The target is Gar1 from Caldivirga, a component of the H/ACA RNA-protein complex that converts uridine in RNA to pseudouridine.

Target sequence: MEVYVPLRRIGVILHVAKDGLMVARVNSSKADRLVGLVTMDYSMRRIGVIKDIIGPVNAPYALIKPIKGLNATDYVGKQAYVRDIDYDKVMRR

Starting antibody Fv: VH: QVQLVQSGAEVKKPGASVKVSCKASGYTFTDFNLNWMRQAPGQGLEWMGWINPESGKTKYADKFQGRVTFTLDTSISTAYMELSRLRSDDTAVYYCARSDEDRVFIIIYWGQGTLVTVSS VL: DVVMTQSPLSLPVTLGQPASISCRSSQSLRLKIYSQYLHWYLQKPGQSPQLLIYKVSNRASGVPDRFSGSGSGTDFTLKISRVEAEDVGVYYCMQVVDRSYTFGQGTKLEIK

Structure prediction before any mutation:
């Protein structure tokens, strides 16, 4: 039996940069702590890993390296998620 | 701005079926599951299941498996719940509901409810 | 199958006095990782349910700080430090497991 883990949305994938990274607008005040987290779609399919956080503090963006074989342009306009447990772990003080 | 507007009250006889609609607005319909709940008079809330509007995939609570069907019309951002072989203990208010945008494990948007009365 | 048991089912309270509602989960070993996904809802008369507390102890936006949640494992508590007239309604705990939702029976809070 497959066990679903509750998801936490981090933002919407806006476009794919020239270097193949997905660029997502992030809704977190401490977005830099998200670097290294595995990202997923709503169905818990892995789509990538957050490599960097860029942009101003009040409007951060995540650079997400797609997993091998993912067609990243199919994800433009879709929401990006992490596991809620992973989110909580990195956001603890 | 997220709204879930349900169809009006229904009166049905035992053995019949009922189909309740839930029209969504204020968000991208295919981004979130829609859940169905019910509440019998003087009783608590029961989760009936969900439908994923992107894939059409459904999950039904064991109690309702075989009697409930969730369907969609994505062109009008509307979900439907059909309950068959109605019994008097199916008399309840039925709700559609959606999660929070970020914490998808909490339900925060609820339709206004649809009273379904099953009596002879 | 998870069963959520609330106590009491009926809770008459004098205005300004504290109130406490308990919720117990019948959680299985496979479901231990989901114990923290315990939420509290209030259904005011004539309204749809509204979220009060999520993940045991986090207040939802706009919920007054007189509401607090606590607990761990299988035992959870909602407390209202001073009951106000607007707090009347039915309180539900709800646990989320594998995108399935299980509600408690509800606790009807009334002003006596």
């Amino acid at each position: 039996m497959e066990v679903y883990v509750p998801l936490r949305r981090i933002g919407v994938i806006l476009h794919v940069a020239k270097d193949g990274l997905m660029v997502a607008r992030v809704n977190s005040s401490k977005a830099d702590r998200l670097v290294g987290l595995v990202t997923m779609d709503y169905s818990m399919r892995r789509i990538g890993v957050i490599k960097d956080i860029i942009g101003p503090v009040n409007a951060p963006y995540a650079l997400i390296k797609p997993i091998k074989g993912l067609n990243a342009t199919d994800y433009v306009g879709k929401q990006a998620y992490v596991r809620d447990i992973d989110y909580d772990k990195v956001m603890r003080r | 701005q997220v709204q879930l507007v349900q169809s009006g009250a229904e009166v049905k006889k035992p053995g019949a079926s009922v189909k309740v609609s839930c029209k969504a607005s204020g968000y991208t319909f295919t981004d979130f599951n829609l859940n169905w709940m019910r509440q019998a008079p003087g009783q608590g809330l029961e989760w009936m299941g969900w439908i994923n509007p992107e894939s059409g995939k459904t999950k039904y609570a064991d109690k309702f498996q075989g009697r409930v069907t969730f369907t969609l019309d994505t062109s009008i951002s509307t979900a439907y719940m059909e309950l068959s072989r109605l019994r008097s203990d199916d008399t309840a208010v039925y709700y559609c509901a959606r999660s929070d945008e970020d914490r998808v494990f909490i339900i925060i948007y609820w339709g206004q409810g649809t009273l379904v009365t099953v009596s002879s | 199958d998870v069963v959520m048991t609330q106590s009491p089912l009926s809770l008459p309270v004098t205005l300004g006095q504290p109130a406490s509602i308990s919720c117990r989960s019948s959680q299985s070993l496979r479901l231990k990782i989901y114990s923290q996904y315990l939420h509290w809802y209030l259904q005011k008369p004539g309204q749809s349910p509204q979220l009060l507390i999520y993940k045991v102890s986090n207040r939802a936006s706009g919920v007054p700080d007189r509401f607090s949640g606590s607990g761990s494992g299988t035992d959870f508590t909602l407390k209202i430090s001073r009951v106000e007239a607007e707090d009347v309604g039915v309180y539900y705990c709800m646990q989320v497991v594998d995108r399935s939702y299980t509600f408690g029976q509800g606790t009807k809070l009334e002003i006596k």

The site on Gar1 combines an N-terminal stretch, V3 through R9, with a loop around Y42, strand residues K78 and Y81, and a helix bearing D84 and D88. Binder residues carry a VH or VL label, and numbering runs sequentially along each chain, following no antibody scheme. The structures are models, and every statement about binding is a prediction drawn from them, not a measurement. Each mutant is built on and compared with the reference, the best design so far.

## Mutant 1: VL 34

Changing Y to V at position 34 of VL leaves computed binding about level, so the reference stays. In CDR-L1, the tyrosine rests against target V3 and Y4 and hydrogen-bonds to the Y4 backbone, whereas valine only grazes V3. The contacts do not explain why this loss costs so little.

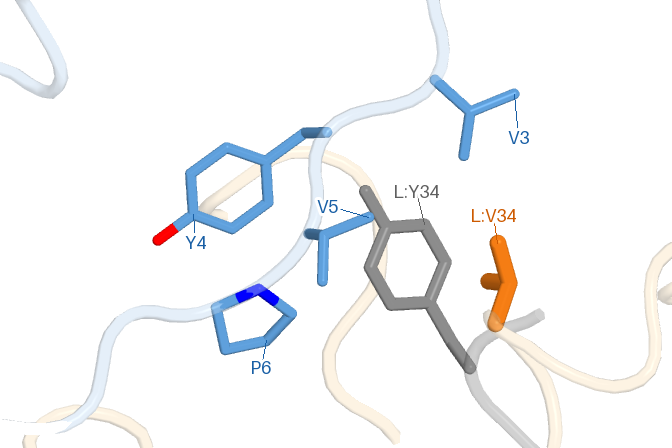
Y to V at VL position 34 beside target V3 through P6, with the old side chain gray, the new one orange and target residues blue. In every panel, a dashed line is a polar contact in that particular model; the text counts only contacts that most of the models share.

## Mutant 2: VH 104

With V to S at position 104 of VH, computed binding goes down sharply. This CDR-H3 valine sits against target L7 and Y42, and the serine mutant cannot be placed reliably. A small polar group is probably a poor partner for that hydrophobic patch.

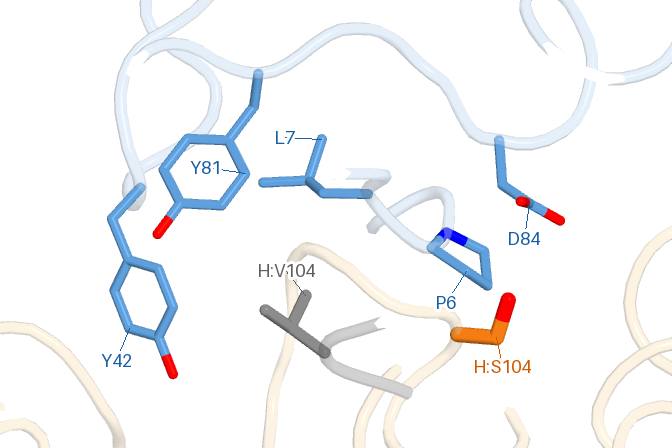
V to S at VH position 104, overlaid on the reference pose near target L7, Y42 and Y81.

## Mutant 3: VH 102

D to Y at position 102 of VH is predicted to diminish binding greatly. The CDR-H3 aspartate holds target R9 through both a salt bridge and a hydrogen bond between backbones. Tyrosine yields no dependable model of the complex, and either lost charge or added bulk could be responsible.

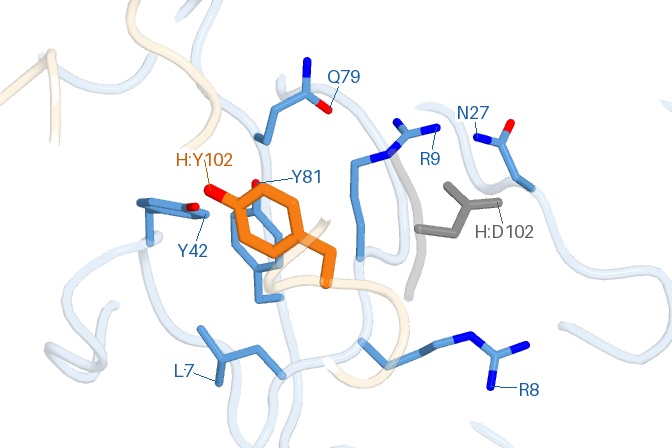
D to Y at VH position 102, overlaid on the reference pose near target R8, R9 and N27.

## Mutant 4: VH 102

D to S at position 102 of VH also underperforms badly in silico, leaving the binding geometry uncertain. Serine is small, so crowding cannot easily explain both results. The likelier common cause is loss of the negative charge facing target R9.

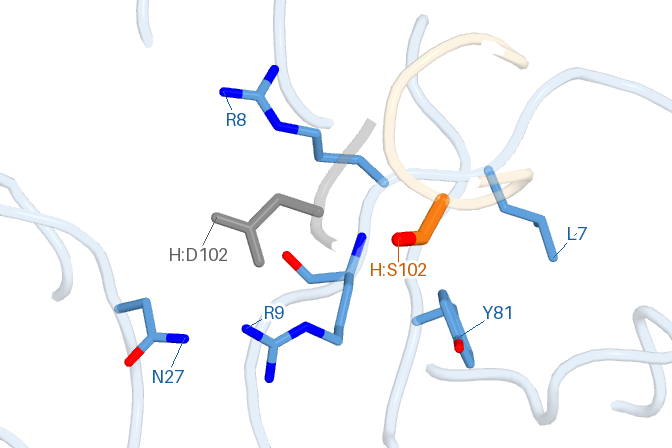
D to S at VH position 102, overlaid on the reference pose near target R8, R9 and N27.

## Mutant 5: VL 34

Y to F at position 34 of VL is predicted to boost binding, and this mutant becomes the reference. The hydrogen bond goes with the hydroxyl, but the ring keeps target V3 and Y4 and adds P6, while VL D98 gains contact with V3. Nonpolar packing seems to matter more here than that bond.

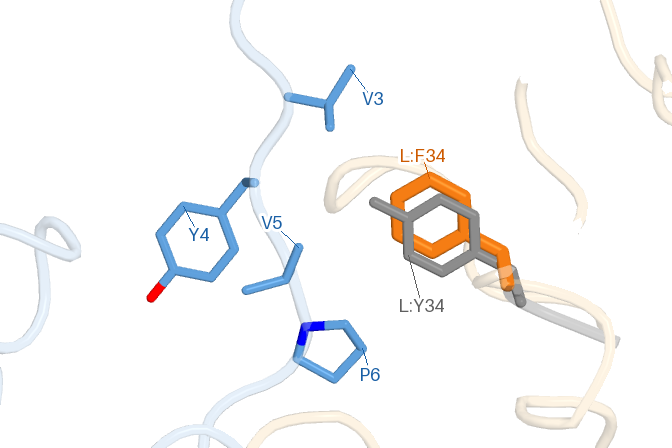
Y to F at VL position 34, beside target V3, Y4 and P6.

## Mutant 6: VH 101

E to L at position 101 of VH is computed to be strongly unfavorable. The CDR-H3 glutamate makes a backbone hydrogen bond to target R9, and the leucine mutant has no trustworthy pose. A backbone bond alone does not explain a side-chain preference, but the acid may complement the positive charge of target R8 and R9.

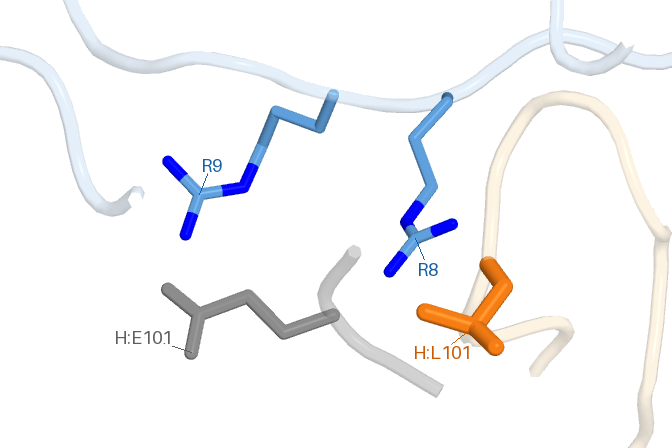
E to L at VH position 101, overlaid on the reference pose near target R8 and R9.

## Mutant 7: VL 96

V to Y at position 96 of VL roughly ties the reference in silico and is not kept. The CDR-L3 valine has no lasting contact with Gar1, while tyrosine reaches target P6. Elsewhere, VH N52 gains a hydrogen bond to target S43, and VL R99 meets target M44. Extra contacts need not improve a prediction.

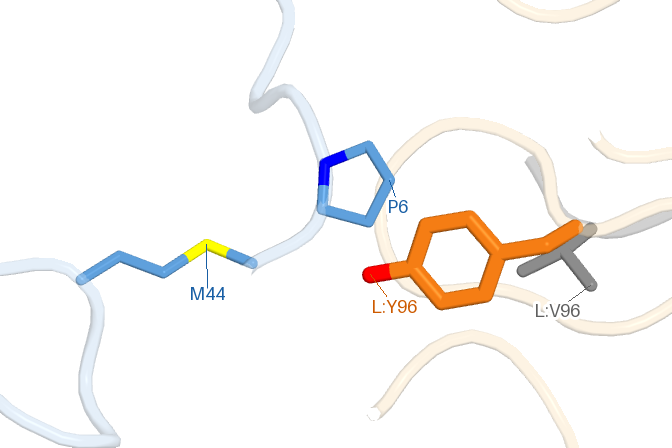
V to Y at VL position 96, with target P6 and M44.

## Mutant 8: VL 99

After R to V at position 99 of VL, computed binding goes down steeply. The CDR-L3 arginine lies against target Y4 and Y42, hydrogen-bonding to the first and to the backbone of the second. Valine retains only the Y4 packing, and VL D98 loses target V3. The reach and hydrogen-bond donors of arginine appear useful here.

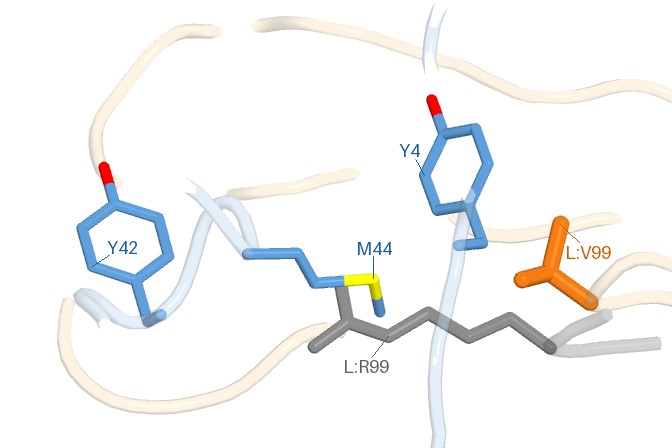
R to V at VL position 99, with target Y4, Y42 and M44.

## Mutant 9: VL 31

L to E at position 31 of VL underperforms by a wide margin in silico. The leucine makes no consistent target contact, yet the mutant cannot be positioned with confidence. The contacts offer no explanation, though leucine might support the shape of CDR-L1.

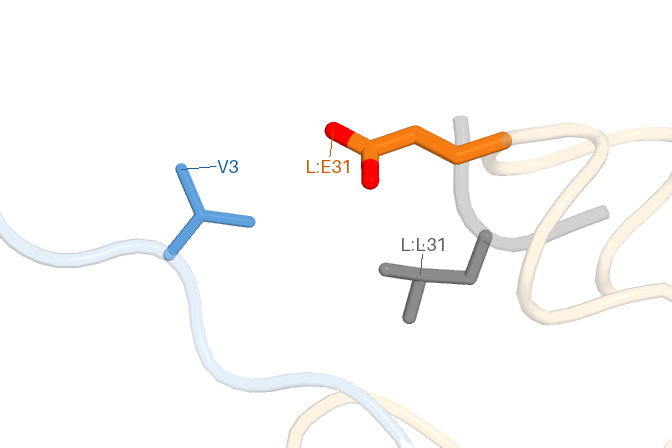
L to E at VL position 31, with target V3.

## Mutant 10: VH 104

V to P at position 104 of VH outperforms the reference in silico and is carried forward alongside VL F34. Proline preserves the contacts with target L7 and Y42 and adds Y81. Its compact nonpolar ring plausibly fits this patch better, and its restricted backbone may steady CDR-H3.

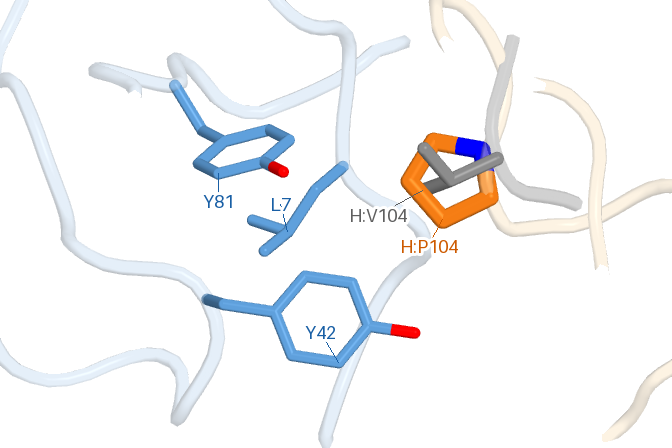
V to P at VH position 104, with target L7, Y42 and Y81.

## Mutant 11: VL 99

R to F at position 99 of VL is predicted to diminish binding severely. In the current reference, arginine leans on target Y4 and M44 without its earlier hydrogen bonds, and phenylalanine gives no reliable arrangement. With two hydrophobic replacements disfavored, a flexible, charged side chain seems preferred.

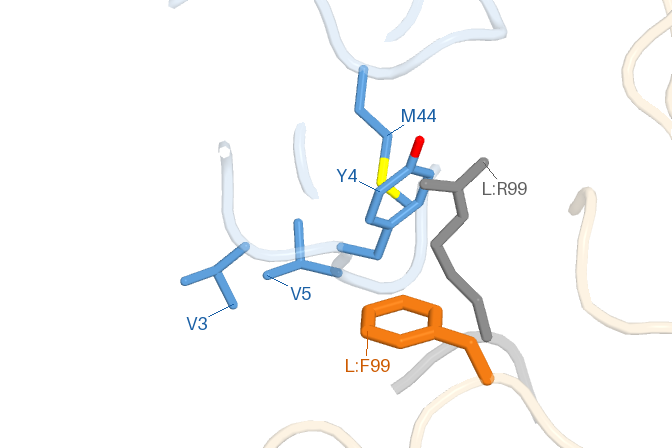
R to F at VL position 99, with target V3, Y4 and M44.

## Mutant 12: VH 102

D to Y at position 102 of VH, now alongside VL F34 and VH P104, is again computed to be highly unfavorable. Aspartate still makes its salt bridge and backbone bond with target R9, while the mutant's placement is unresolved. The retained changes apparently cannot compensate for losing this acid.

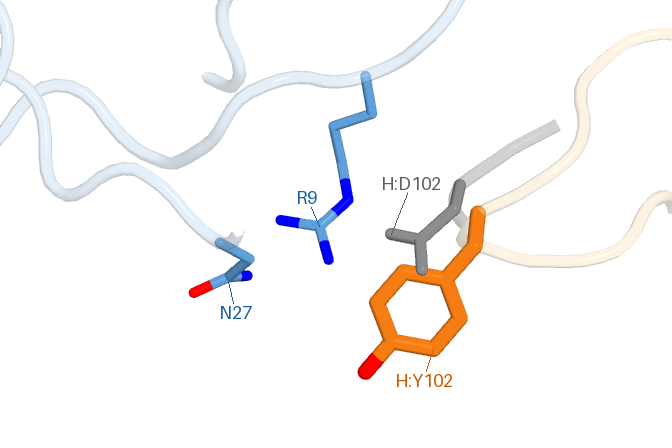
D to Y at VH position 102, overlaid on the reference pose near target R9 and N27.

## Mutant 13: VH 104

P to F at position 104 of VH sends computed binding far down. Proline nestles among target L7, Y42 and Y81, but no convincing pose emerges with phenylalanine. Hydrophobicity alone seems insufficient: the larger ring may not fit, or the loop may lose its shape.

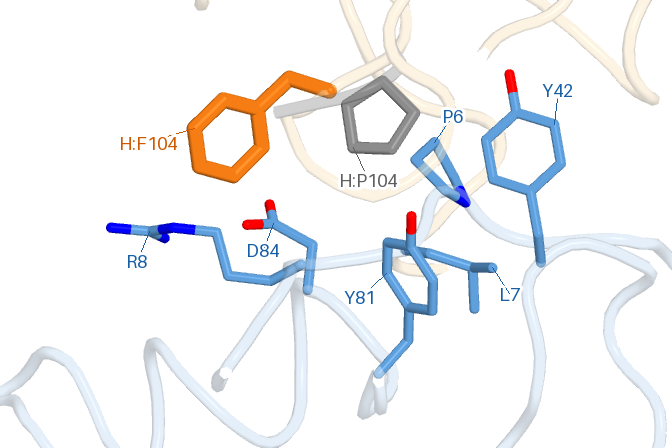
P to F at VH position 104, overlaid on the reference pose near target L7, Y42 and Y81.

## Mutant 14: VL 33

I to E at position 33 of VL is computed to be about neutral, and the reference stands. This CDR-L1 isoleucine only brushes target V5 and I85, and glutamate just skims I85. The position probably lies at the rim, where a charge can remain in water.

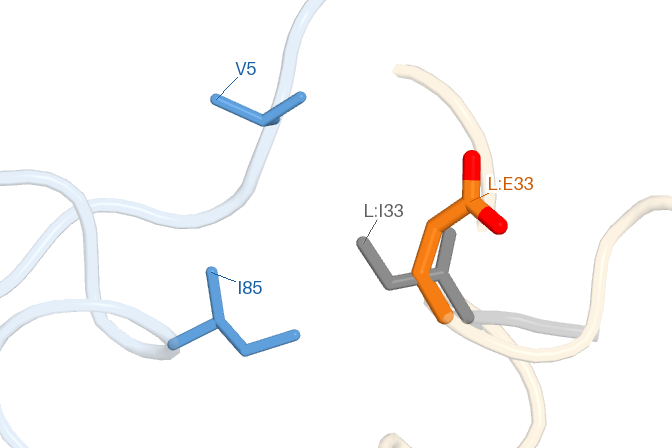
I to E at VL position 33, with target V5 and I85.

## Mutant 15: VH 104

P to G at position 104 of VH heavily underperforms in silico, with no well-defined complex. Glycine has no side chain to replace proline against target L7, Y42 and Y81, and it loosens the backbone. Either effect could contribute.

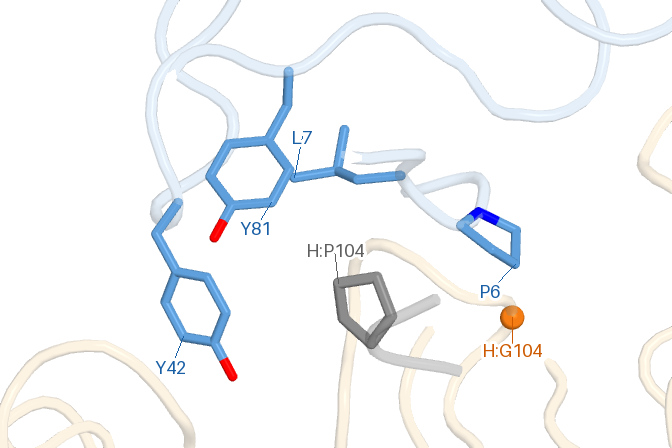
P to G at VH position 104, overlaid on the reference pose near target L7, Y42 and Y81.

## Mutant 16: VH 52

With N to F at position 52 of VH, computed binding goes up, making this the new reference. The CDR-H2 asparagine makes only glancing contact with target Y42 and S43, whereas phenylalanine settles against Y42. Packing between the two aromatic residues likely supplies the gain.

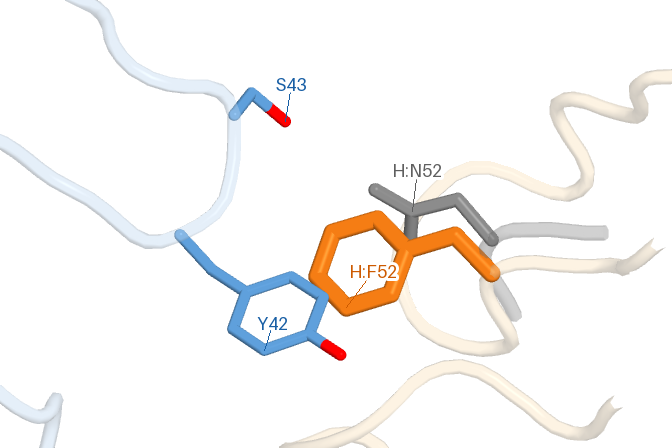
N to F at VH position 52, with target Y42 and S43.

## The resulting design

The best design overall combines Y to F at VL position 34, V to P at VH position 104 and N to F at VH position 52. It far outperforms the start in silico, and its interface is predicted with confidence.

Final sequence: VH: QVQLVQSGAEVKKPGASVKVSCKASGYTFTDFNLNWMRQAPGQGLEWMGWIFPESGKTKYADKFQGRVTFTLDTSISTAYMELSRLRSDDTAVYYCARSDEDRPFIIIYWGQGTLVTVSS VL: DVVMTQSPLSLPVTLGQPASISCRSSQSLRLKIFSQYLHWYLQKPGQSPQLLIYKVSNRASGVPDRFSGSGSGTDFTLKISRVEAEDVGVYYCMQVVDRSYTFGQGTKLEIK

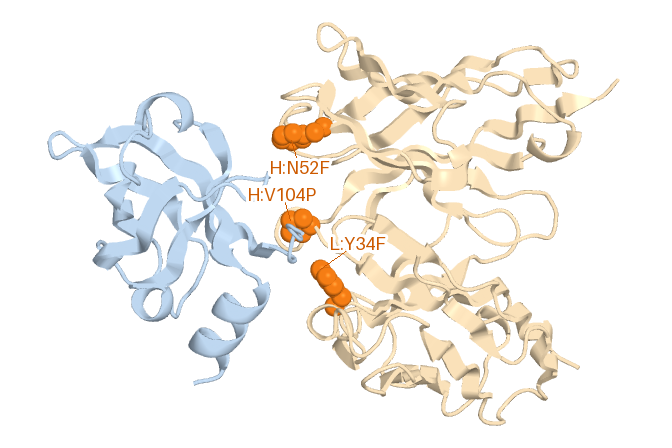
The whole final complex, with Gar1 pale blue, the binder pale orange and side chains that differ from the start as orange spheres.

The predictions favor a CDR-H3 that presents acids to target R9: VH E101 and D102 both form salt bridges with it in the final model. At VH 104 they favor a compact nonpolar residue, proline ahead of valine, against target L7, Y42 and Y81. Phenylalanine is preferred at VH 52, against target Y42, and at VL 34, against target V3, Y4 and P6. Arginine is the best of the residues tried at VL 99, beside target Y4.

Other modeled contacts persist but are untested by any change. These include VH N33 with target Y42, VH F105 and VL Y37 with target P6 and D84, and salt bridges from VH E54 to target K78 and from VL K55 to target D84 and D88.

The predictions argue against removing the acid at VH 101 or 102, placing serine, glycine or a bulky ring at VH 104, making VL 99 hydrophobic, or putting glutamate at VL 31.